# Designing an antibody Fv against rice sulfhydryl oxidase 1

The target is the ERV/ALR sulfhydryl oxidase domain of sulfhydryl oxidase 1 from Oryza sativa subsp. japonica.

Target sequence: SKSETRGFSCGLWVLMHSLTVRIGDGESQSTFTSICDFIHNFFICEECRKHFYEMCSSVSAPFRTARELSLWLWSTHNKVNMRLMKEEKDMGTGDPLFPKVTW

Starting Fv, numbered sequentially along each chain: VH: QVQLVESGGGVVQPGRSLRLSCAASGFTFRYASMHWVRQAPGKGLEWVAVIKGGDDKTYSVDSVKGRFTISRDNSKNTLFLQMNSLRAEDTAVYYCAKLSISVFGGLSIAVWGQGTTVTVSS VL: QSVLTQPPSVSAAPGQKVTISCSGSSSNIGRYDVSWYQQLPGTAPKLLIYDNNQRPSGIPDRFSGSKSGTSTTLGITGLQTGDEADYYCGTLEGPDFPWVFGGGTKLTVL

Modelled complex:
């Protein structure tokens, strides 16, 4: 259901953000790859999986620090939220699935 | 900067084969959806094929199905188009192109190579 | 034949305004965000407009886009001779990223 999907997605975001603040700088690139591949292979929303890979493709150079990865993840999180809000508006539902998030 | 450089075009007779290559840089290649787009002399742009980021699933326009195969080597950041059983109507400039996503999640073919010319004639 | 329909040519004098239309269907323009491309003679296409009405960095604000239903429009104001080019609309035709283009519009600045 939508409620269960929102709860799962919030937990996943918390997990991913928590990883970026707990890893060492040398693990940044492998963590990035793991996040991108995990979303693609295990996230139930097919459109989300496709869009996430395209966001991953925009990374031009390997992450050197965990801070760089963390900032990328927050930027990406905001982009996902903005996309979902636009889609709800375009469909005319009136009830956004995800609240606006500020960072 | 994202850069795409095509190669492998040339003049061939109908029924022959060619393999086009596109060298890519400036982005995480294996996650990008990559396209071939062609343009016959004096004509408009025609989408040919896509290989999707991550899973490498492919789709192509009906007129080339069974004859053209899009593929890539992620270890070399190189996109390919294998063109078999070439016909005169395949004569065109072939462009390598990258799909990009905007801040609002919109998708666009945003970056193009310079193109490589394929001429099929007897 | 093109999936998306554009006029084959348009023309206007320097300094004037021109619009280029692009018509599609509910399966493409009606469902997905539209891009516009400029192709100067002898060159590769360049992204001019994305997300229906957004300009990439470096594209002047005299280029604009809009979308209504299954149609989209590129507007160009303050025409310059350097704007003579072919212009294409493009968008997705489905969820697995097949793409479609309009037939192109040749802009002449007289």
């Amino acid at each position: 259901s939508k409620s269960e999907t929102r709860g799962f997605s919030c937990g996943l975001w918390v997990l991913m953000h928590s990883l970026t603040v707990r890893i060492g700088d040398g693990e940044s690139q492998s963590t990035f790859t793991s996040i991108c591949d995990f979303i693609h292979n295990f996230f139930i929303c097919e459109e989300c999986r496709k869009h996430f890979y395209e966001m991953c493709s925009s990374v031009s150079a390997p992450f050197r620090t965990a801070r760089e990865l963390s900032l990328w993840l927050w930027s990406t999180h905001n982009k996902v939220n903005m996309r979902l809000m636009k889609e709800e508006k375009d469909m005319g539902t009136g009830d956004p699935l995800f609240p606006k998030v500020t960072w | 900067q994202v850069q795409l450089v095509e190669s492998g075009g040339g003049v061939v007779q109908p029924g022959r084969s060619l393999r086009l290559s596109c060298a890519a840089s400036g982005f995480t290649f294996r996650y990008a959806s990559m396209h071939w787009v062609r343009q016959a002399p004096g004509k408009g742009l025609e989408w040919v094929a896509v290989i999707k980021g991550g899973d490498d699933k492919t789709y192509s326009v009906d007129s080339v199905k069974g004859r053209f195969t899009i593929s890539r080597d992620n270890s070399k950041n190189t996109l390919f188009l294998q063109m078999n059983s070439l016909r005169a109507e395949d004569t065109a400039v072939y462009y390598c192109a990258k799909l990009s996503i905007s801040v609002f999640g919109g998708l666009s073919i945003a970056v193009w190579g310079q193109g490589t010319t394929v001429t099929v004639s007897s | 034949q093109s999936v998306l329909t554009q006029p084959p040519s348009v023309s206007a004098a320097p300094g004037q305004k021109v619009t280029i239309s692009c018509s599609g269907s509910s399966s493409n323009i009606g469902r997905y965000d539209v891009s516009w491309y400029q192709q100067l003679p002898g060159t590769a296409p360049k992204l001019l407009i994305y997300d229906n009405n957004q300009r990439p960095s470096g594209i002047p604000d005299r280029f604009s886009g809009s979308k209504s239903g299954t149609s989209t429009t590129l507007g160009i104001t303050g025409l310059q001779t350097g704007d003579e080019a072919d212009y294409y609309c493009g968008t997705l035709e489905g969820p697995d990223f097949p793409w479609v283009f309009g037939g192109g519009t040749k802009l002449t600045v007289l």

All structures and binding outcomes here are computed predictions, with no experiment behind them.

## 1. VH Ser33Arg

Against the target, VH Ser33Arg is predicted to perform on par with the starting design, which remains the incumbent. In CDR-H1, serine's hydrogen bonds to target Glu54 give way to a salt bridge. VH Thr28 loses backbone hydrogen bonds to target Ser57 and Val59, which may cancel any benefit.

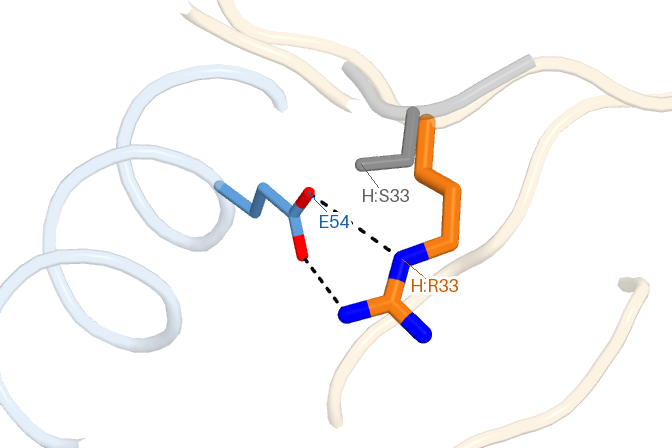
VH Ser33Arg beside target Glu54, with the old side chain gray, the new one orange and the target blue. Here and below, any dashes link polar atoms that lie close in one sampled model; only those that persist from model to model count as bonds in the text.

## 2. VH Ser100Asp/VL Asp96Gly

For VH Ser100Asp/VL Asp96Gly, predicted binding strength shrinks sharply. Beforehand, VH Ser100 in CDR-H3 has no stable contact, while VL Asp96 in CDR-L3 pairs with target Lys50 and lies near the like-charged target Glu46. The variant cannot be placed reliably on the target, so contacts cannot explain the drop.

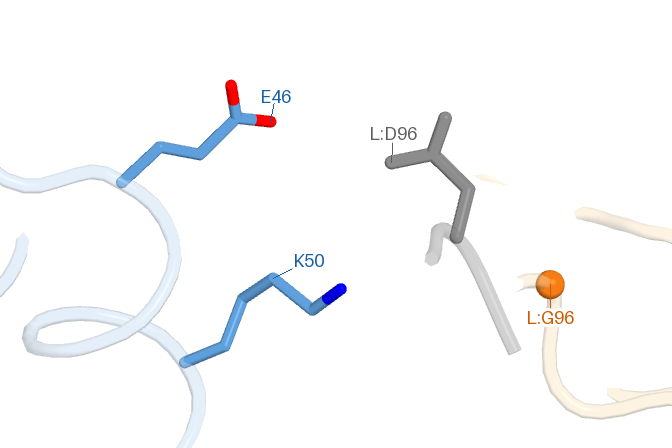
VL Asp96Gly with target Glu46 and Lys50.

## 3. VH Ile101Val/VH Val103Asp/VL Asp96Leu

VH Ile101Val/VH Val103Asp/VL Asp96Leu is expected to make the binder superior to the incumbent, and all three swaps carry forward. In CDR-H3, VH Val101 keeps target Glu54 and Met55 but lets go of His51, and VH Asp103 only grazes target Lys79 and Met82. VL Leu96 gives up the salt bridge to target Lys50 but removes a negative charge beside Glu46.

New hydrogen bonds join the VH Gly105 backbone to target Arg83 and VL Tyr32 to target Glu47. Reduced repulsion may contribute, though no swap is isolated.

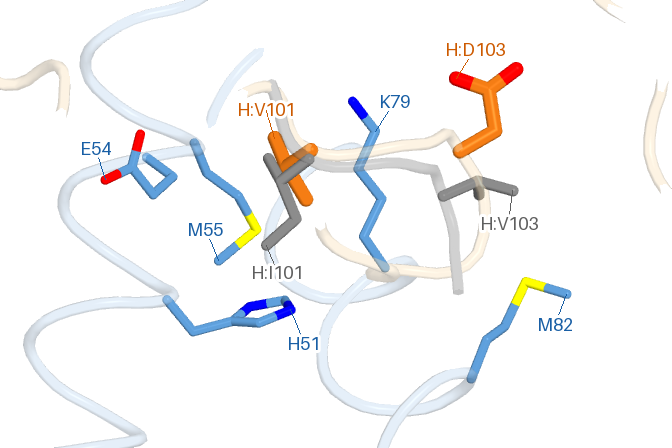
VH Ile101Val/VH Val103Asp with target His51, Glu54, Met55, Lys79 and Met82.

## 4. VH Gly54Ala/VH Asp103Val

Between the incumbent and VH Gly54Ala/VH Asp103Val, the better predicted binder is the incumbent. VH Ala54 in CDR-H2 settles against target Tyr53, while VH Tyr31 loses its contact with that ring. VH Val103 stays as peripheral as the aspartate, and the recently gained hydrogen bonds to target Arg83 and Glu47 disappear. These losses may outweigh the added methyl contact.

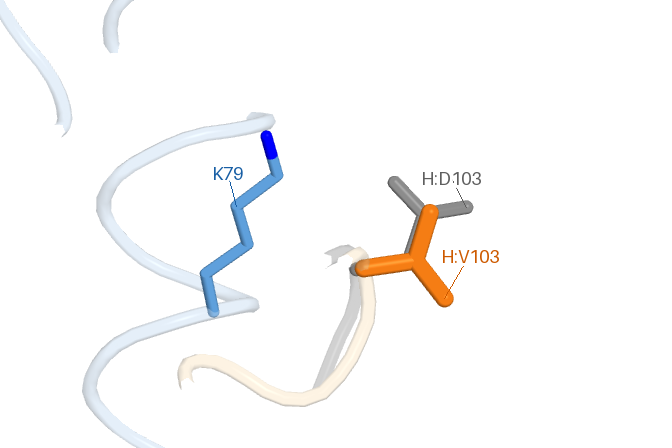
VH Asp103Val beside target Lys79.

## 5. VL Leu92Thr/VL Leu96Gly

With VL Leu92Thr/VL Leu96Gly, modelled binding deteriorates relative to the incumbent. These CDR-L3 leucines only brush the target; afterwards threonine makes no lasting contact and glycine skims target Lys50. VH Asp103 gains a salt bridge to target Lys79, but VL Arg31 and VL Tyr32 lose their bonds to target Glu47. The leucines may help position neighbouring loops.

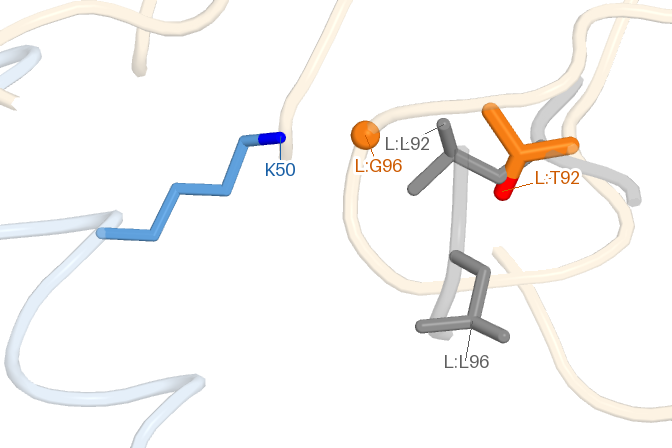
VL Leu92Thr/VL Leu96Gly near target Lys50, with the old binder laid onto the new pose.

## 6. VH Ser102Tyr/VH Phe104Met

The prediction for VH Ser102Tyr/VH Phe104Met is a probable setback, so the incumbent stays. In CDR-H3, tyrosine engages target Lys79 no more than serine does, and methionine takes over phenylalanine's contact with target Met82. Other binder residues gain packing against target Asp37 and Lys50, so the contacts offer no clear explanation.

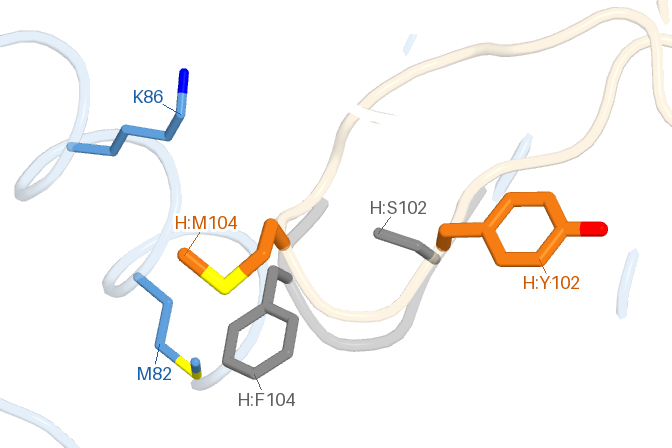
VH Ser102Tyr/VH Phe104Met with target Met82 and Lys86.

## 7. VH Gly26Thr/VL Asp33Gln/VL Leu96Lys

VH Gly26Thr/VL Asp33Gln/VL Leu96Lys is predicted to perform worse than the incumbent. VH position 26 remains marginal, near target Ser60. In CDR-L1, VL Gln33 still lies against target Lys86 and hydrogen-bonds to Asp90, but cannot keep aspartate's salt bridge to the lysine. VL Lys96 makes a backbone hydrogen bond to target Lys50, while VL Tyr32 and VL Pro95 lose contacts with target Glu47. The missing charge pair is one plausible cost.

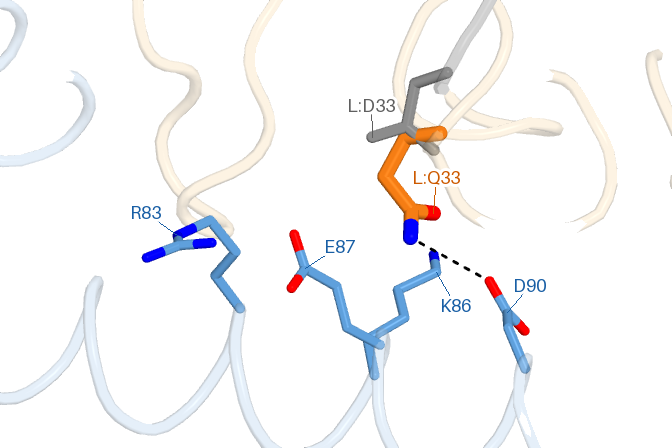
VL Asp33Gln among target Arg83, Lys86, Glu87 and Asp90.

## 8. VH Lys52Glu/VH Ile109Met

For VH Lys52Glu/VH Ile109Met, predicted binding strength grows greatly, and this design becomes the incumbent. The charge reversal in CDR-H2 exchanges a salt bridge with target Glu46 for one with target Lys50. VH position 109 in CDR-H3 has no steady contact before or after.

In the starting design VH Lys52 sits close to target Lys50, so an acid plausibly suits this spot better, although an indirect effect of the methionine cannot be excluded. The gain comes despite losing the hydrogen bonds from VH Gly105 to target Arg83 and VL Tyr32 to target Glu47, which suggests that neither is essential.

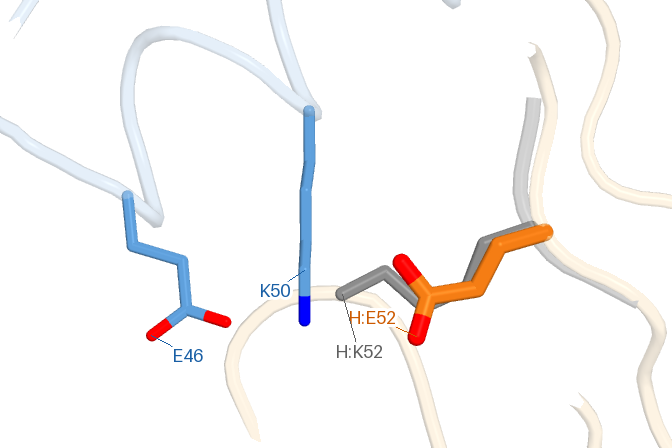
VH Lys52Glu with target Glu46 and Lys50.

## 9. VH Leu107Phe

VH Leu107Phe is expected to make the binder inferior to the incumbent. Leucine at this CDR-H3 position rests on target His51, and phenylalanine reaches Glu54 as well. Further contacts appear elsewhere, so the contacts do not explain the decline. The larger, rigid ring may fit less comfortably.

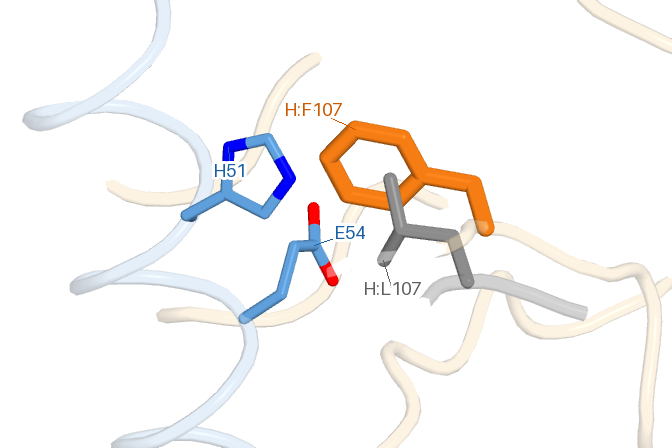
VH Leu107Phe with target His51 and Glu54.

## 10. VH Val101Ile/VH Asp103Val

Between the incumbent and VH Val101Ile/VH Asp103Val, the better predicted binder is narrowly the incumbent. Both swaps restore starting residues. Isoleucine covers target Glu54 and Met55 as valine does, and VH Val103 only skirts target Asn78, Lys79 and Met82. The VH Gly105 backbone loses a hydrogen bond to target His51, and VL Arg31 approaches the like-charged target Lys2; either could account for the small cost.

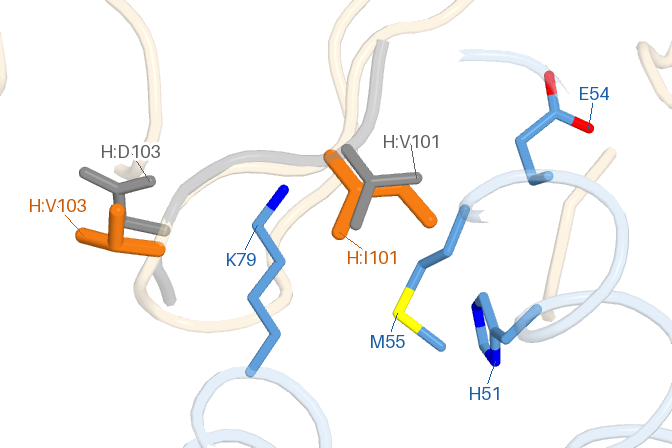
VH Val101Ile/VH Asp103Val with target His51, Glu54, Met55 and Lys79.

## 11. VH Val101Ile/VH Asp103Val/VL Pro95Glu

With VH Val101Ile/VH Asp103Val/VL Pro95Glu, modelled binding deteriorates relative to the incumbent. In CDR-L3, proline's packing against target Glu47 is replaced by glutamate's faint contact with target Lys50. VH Ile101 adds target His51, but VH Leu99 comes away from target Glu54. The drop is clearer than in design 10, suggesting that the glutamate is unhelpful in this background.

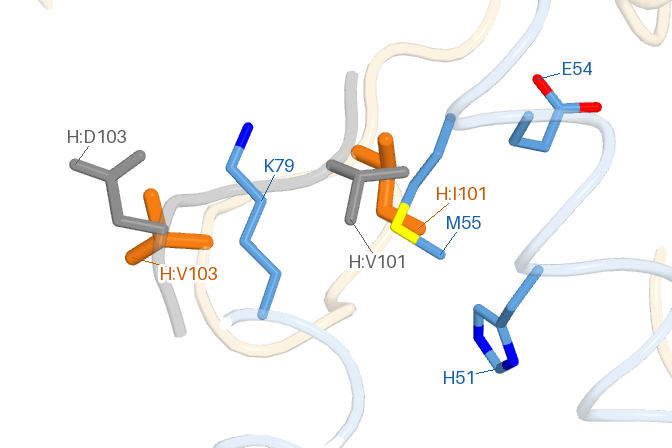
VH Val101Ile/VH Asp103Val beside target His51, Glu54, Met55 and Lys79.

## 12. VH Ser33Asn/VH Leu99Ile/VL Val34Ile

The prediction for VH Ser33Asn/VH Leu99Ile/VL Val34Ile is a setback. VH Asn33 keeps a side-chain hydrogen bond to target Glu54 but loses the backbone one. VH Ile99 still meets that glutamate, and VL position 34 stays off the interface. VH Tyr31 also loses its hydrogen bond to target Asp37. A new salt bridge from VH Lys98 to target Glu54 apparently fails to compensate.

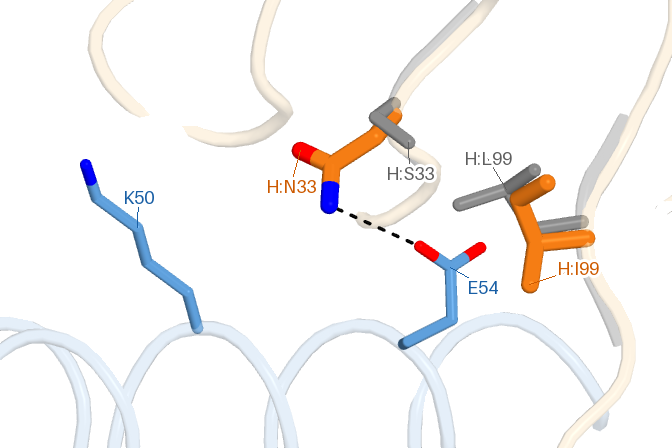
VH Ser33Asn/VH Leu99Ile with target Lys50 and Glu54.

## 13. VH Asp103Val/VL Leu96Asn

VH Asp103Val/VL Leu96Asn is predicted to perform far worse than the incumbent. Valine sits more firmly on target Lys79 and Met82, and asparagine replaces leucine's packing against target Lys50 with a hydrogen bond. Meanwhile VH Leu99, Val101 and Leu107 lose their hold on target Glu54, Met55 and His51, respectively. VH Val103 also appears in the only slightly weaker design 10, so suspicion falls on losing the leucine, or on the combination.

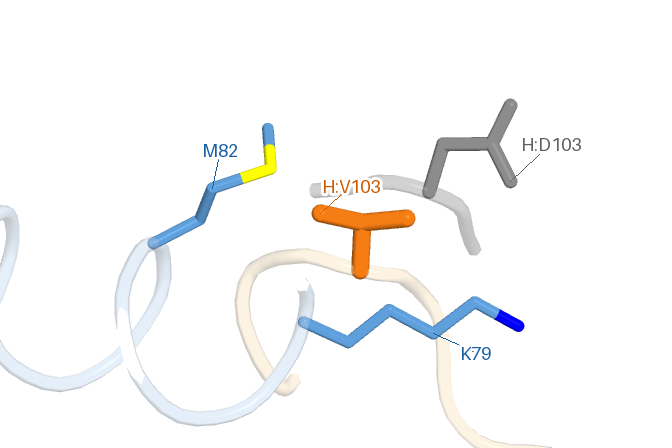
VH Asp103Val with target Lys79 and Met82.

## 14. VH Tyr31Phe/VH Gly53Leu

For VH Tyr31Phe/VH Gly53Leu, predicted binding strength shrinks sharply. Phenylalanine stays among target Phe32, Cys36, Tyr53, Cys56 and Ser57, but lacks the hydroxyl that bonds to Asp37. VH Leu53 in CDR-H2 presses against target His40, Lys50, Tyr53 and Glu54, and VH Thr28 loses backbone hydrogen bonds to target Ser57 and Val59. The missing hydroxyl, the added bulk or both may unseat CDR-H1.

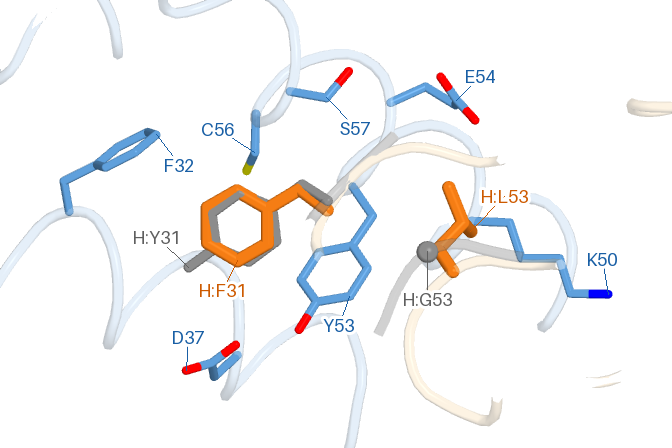
VH Tyr31Phe/VH Gly53Leu with target Phe32, Asp37, Lys50, Tyr53, Glu54, Cys56 and Ser57.

## 15. VL Pro95Asp

VL Pro95Asp is expected to make the binder slightly superior to the incumbent, and the swap carries forward. Aspartate gives up proline's contact with target Glu47 and makes no stable one of its own. However, VL Leu96 now reaches target Glu47 and forms a backbone hydrogen bond to target Lys50, against which VH Glu52 also nestles. The benefit seems indirect, perhaps from CDR-L3 settling differently. Removing proline may not suffice, since glutamate does not help in design 11.

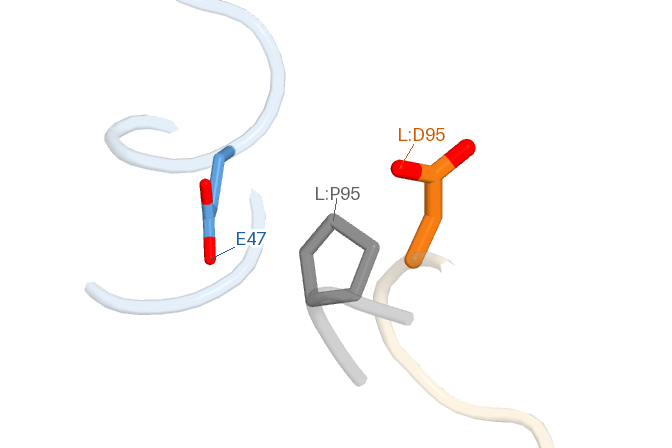
VL Pro95Asp near target Glu47.

## 16. VH Leu99Ile/VH Val101Pro/VL Arg31Gly

Between the incumbent and VH Leu99Ile/VH Val101Pro/VL Arg31Gly, the better predicted binder is the incumbent. VH Ile99 scarcely reaches target Glu54, although VH Pro101 retains valine's contacts. In CDR-L1, glycine trades arginine's salt bridge with target Glu47 for a backbone hydrogen bond to target Lys2. The grip on target Lys50 also loosens, and these losses may outweigh new contacts at target Lys79 and Lys86.

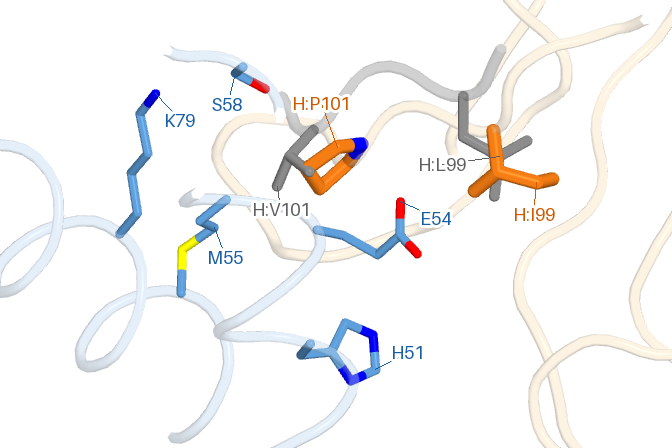
VH Leu99Ile/VH Val101Pro with target His51, Glu54, Met55, Ser58 and Lys79.

## 17. VH Asp103Ile/VH Leu107Phe/VL Leu92Thr

With VH Asp103Ile/VH Leu107Phe/VL Leu92Thr, modelled binding deteriorates relative to the incumbent. VH Ile103 remains peripheral and VL position 92 has no steady contact either way. VH Phe107 again spans target His51 and Glu54, while VH Phe104 leaves target Met82 and VH Gly105 loses its bond to target His51. VL Asp95 also moves near the like-charged target Glu47. The result agrees with design 9, though the other swaps may contribute.

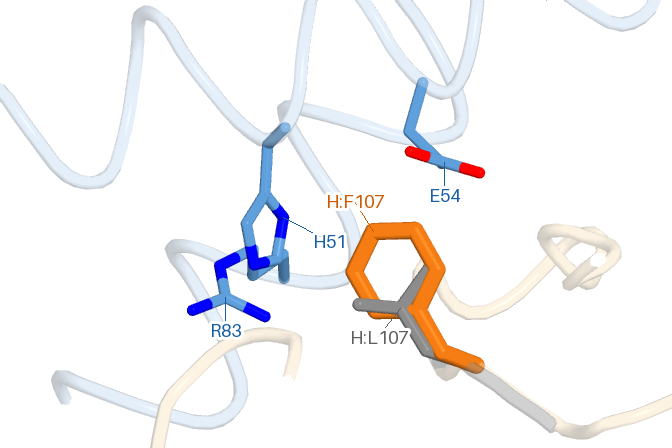
VH Leu107Phe with target His51, Glu54 and Arg83.

## The final design and what the target wants

Design 15 is the overall best and is predicted to bind far better than the start. It carries VH Lys52Glu/Ile101Val/Val103Asp/Ile109Met and VL Pro95Asp/Asp96Leu.

Final sequences: VH: QVQLVESGGGVVQPGRSLRLSCAASGFTFRYASMHWVRQAPGKGLEWVAVIEGGDDKTYSVDSVKGRFTISRDNSKNTLFLQMNSLRAEDTAVYYCAKLSVSDFGGLSMAVWGQGTTVTVSS VL: QSVLTQPPSVSAAPGQKVTISCSGSSSNIGRYDVSWYQQLPGTAPKLLIYDNNQRPSGIPDRFSGSKSGTSTTLGITGLQTGDEADYYCGTLEGDLFPWVFGGGTKLTVL

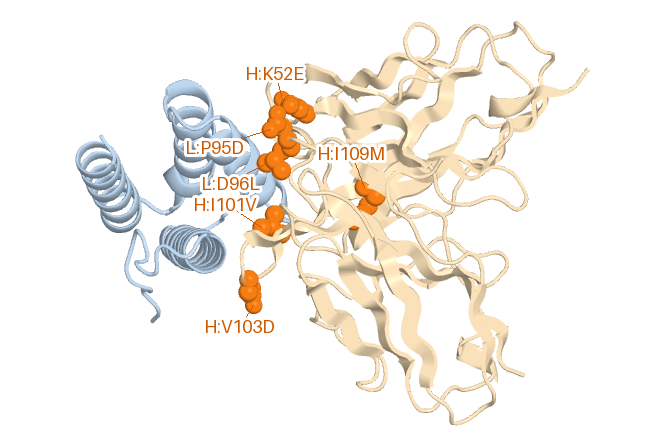
The final complex, with the target pale blue, the binder pale orange and side chains that differ from the start as orange spheres.

The predictions favor a binder centred on the helical stretch from target Glu47 to Ser57. In CDR-H1, VH Tyr31 supplies a ring for a largely nonpolar patch and a hydroxyl for target Asp37, small VH Ser33 hydrogen-bonds to target Glu54, and the VH Thr28 backbone pairs with target Ser57 and Val59. Moderate aliphatic side chains at VH 99, 101 and 107 and VL 96 cover the helix, with VL Phe97 alongside and VH Phe104 on target Met82.

The favored design also matches charges: VH Glu52 with target Lys50, VH Arg30 with target Asp37, VL Arg31 with target Glu47, and VL Asp33 with target Lys86. It keeps aspartates at VH 103 and VL 95, despite little or no direct contact.

The predictions disfavor phenylalanine at VH 107. Less certainly, because the swaps come in groups, they disfavor glycine or polar replacements for VL Leu96, bulk at VH 53 together with loss of the VH Tyr31 hydroxyl, and removal of the CDR-L1 salt bridges. Extra contacts alone are a poor guide to predicted binding, especially when they come at the expense of the CDR-H1 hydrogen bonds or the packing along the central helix.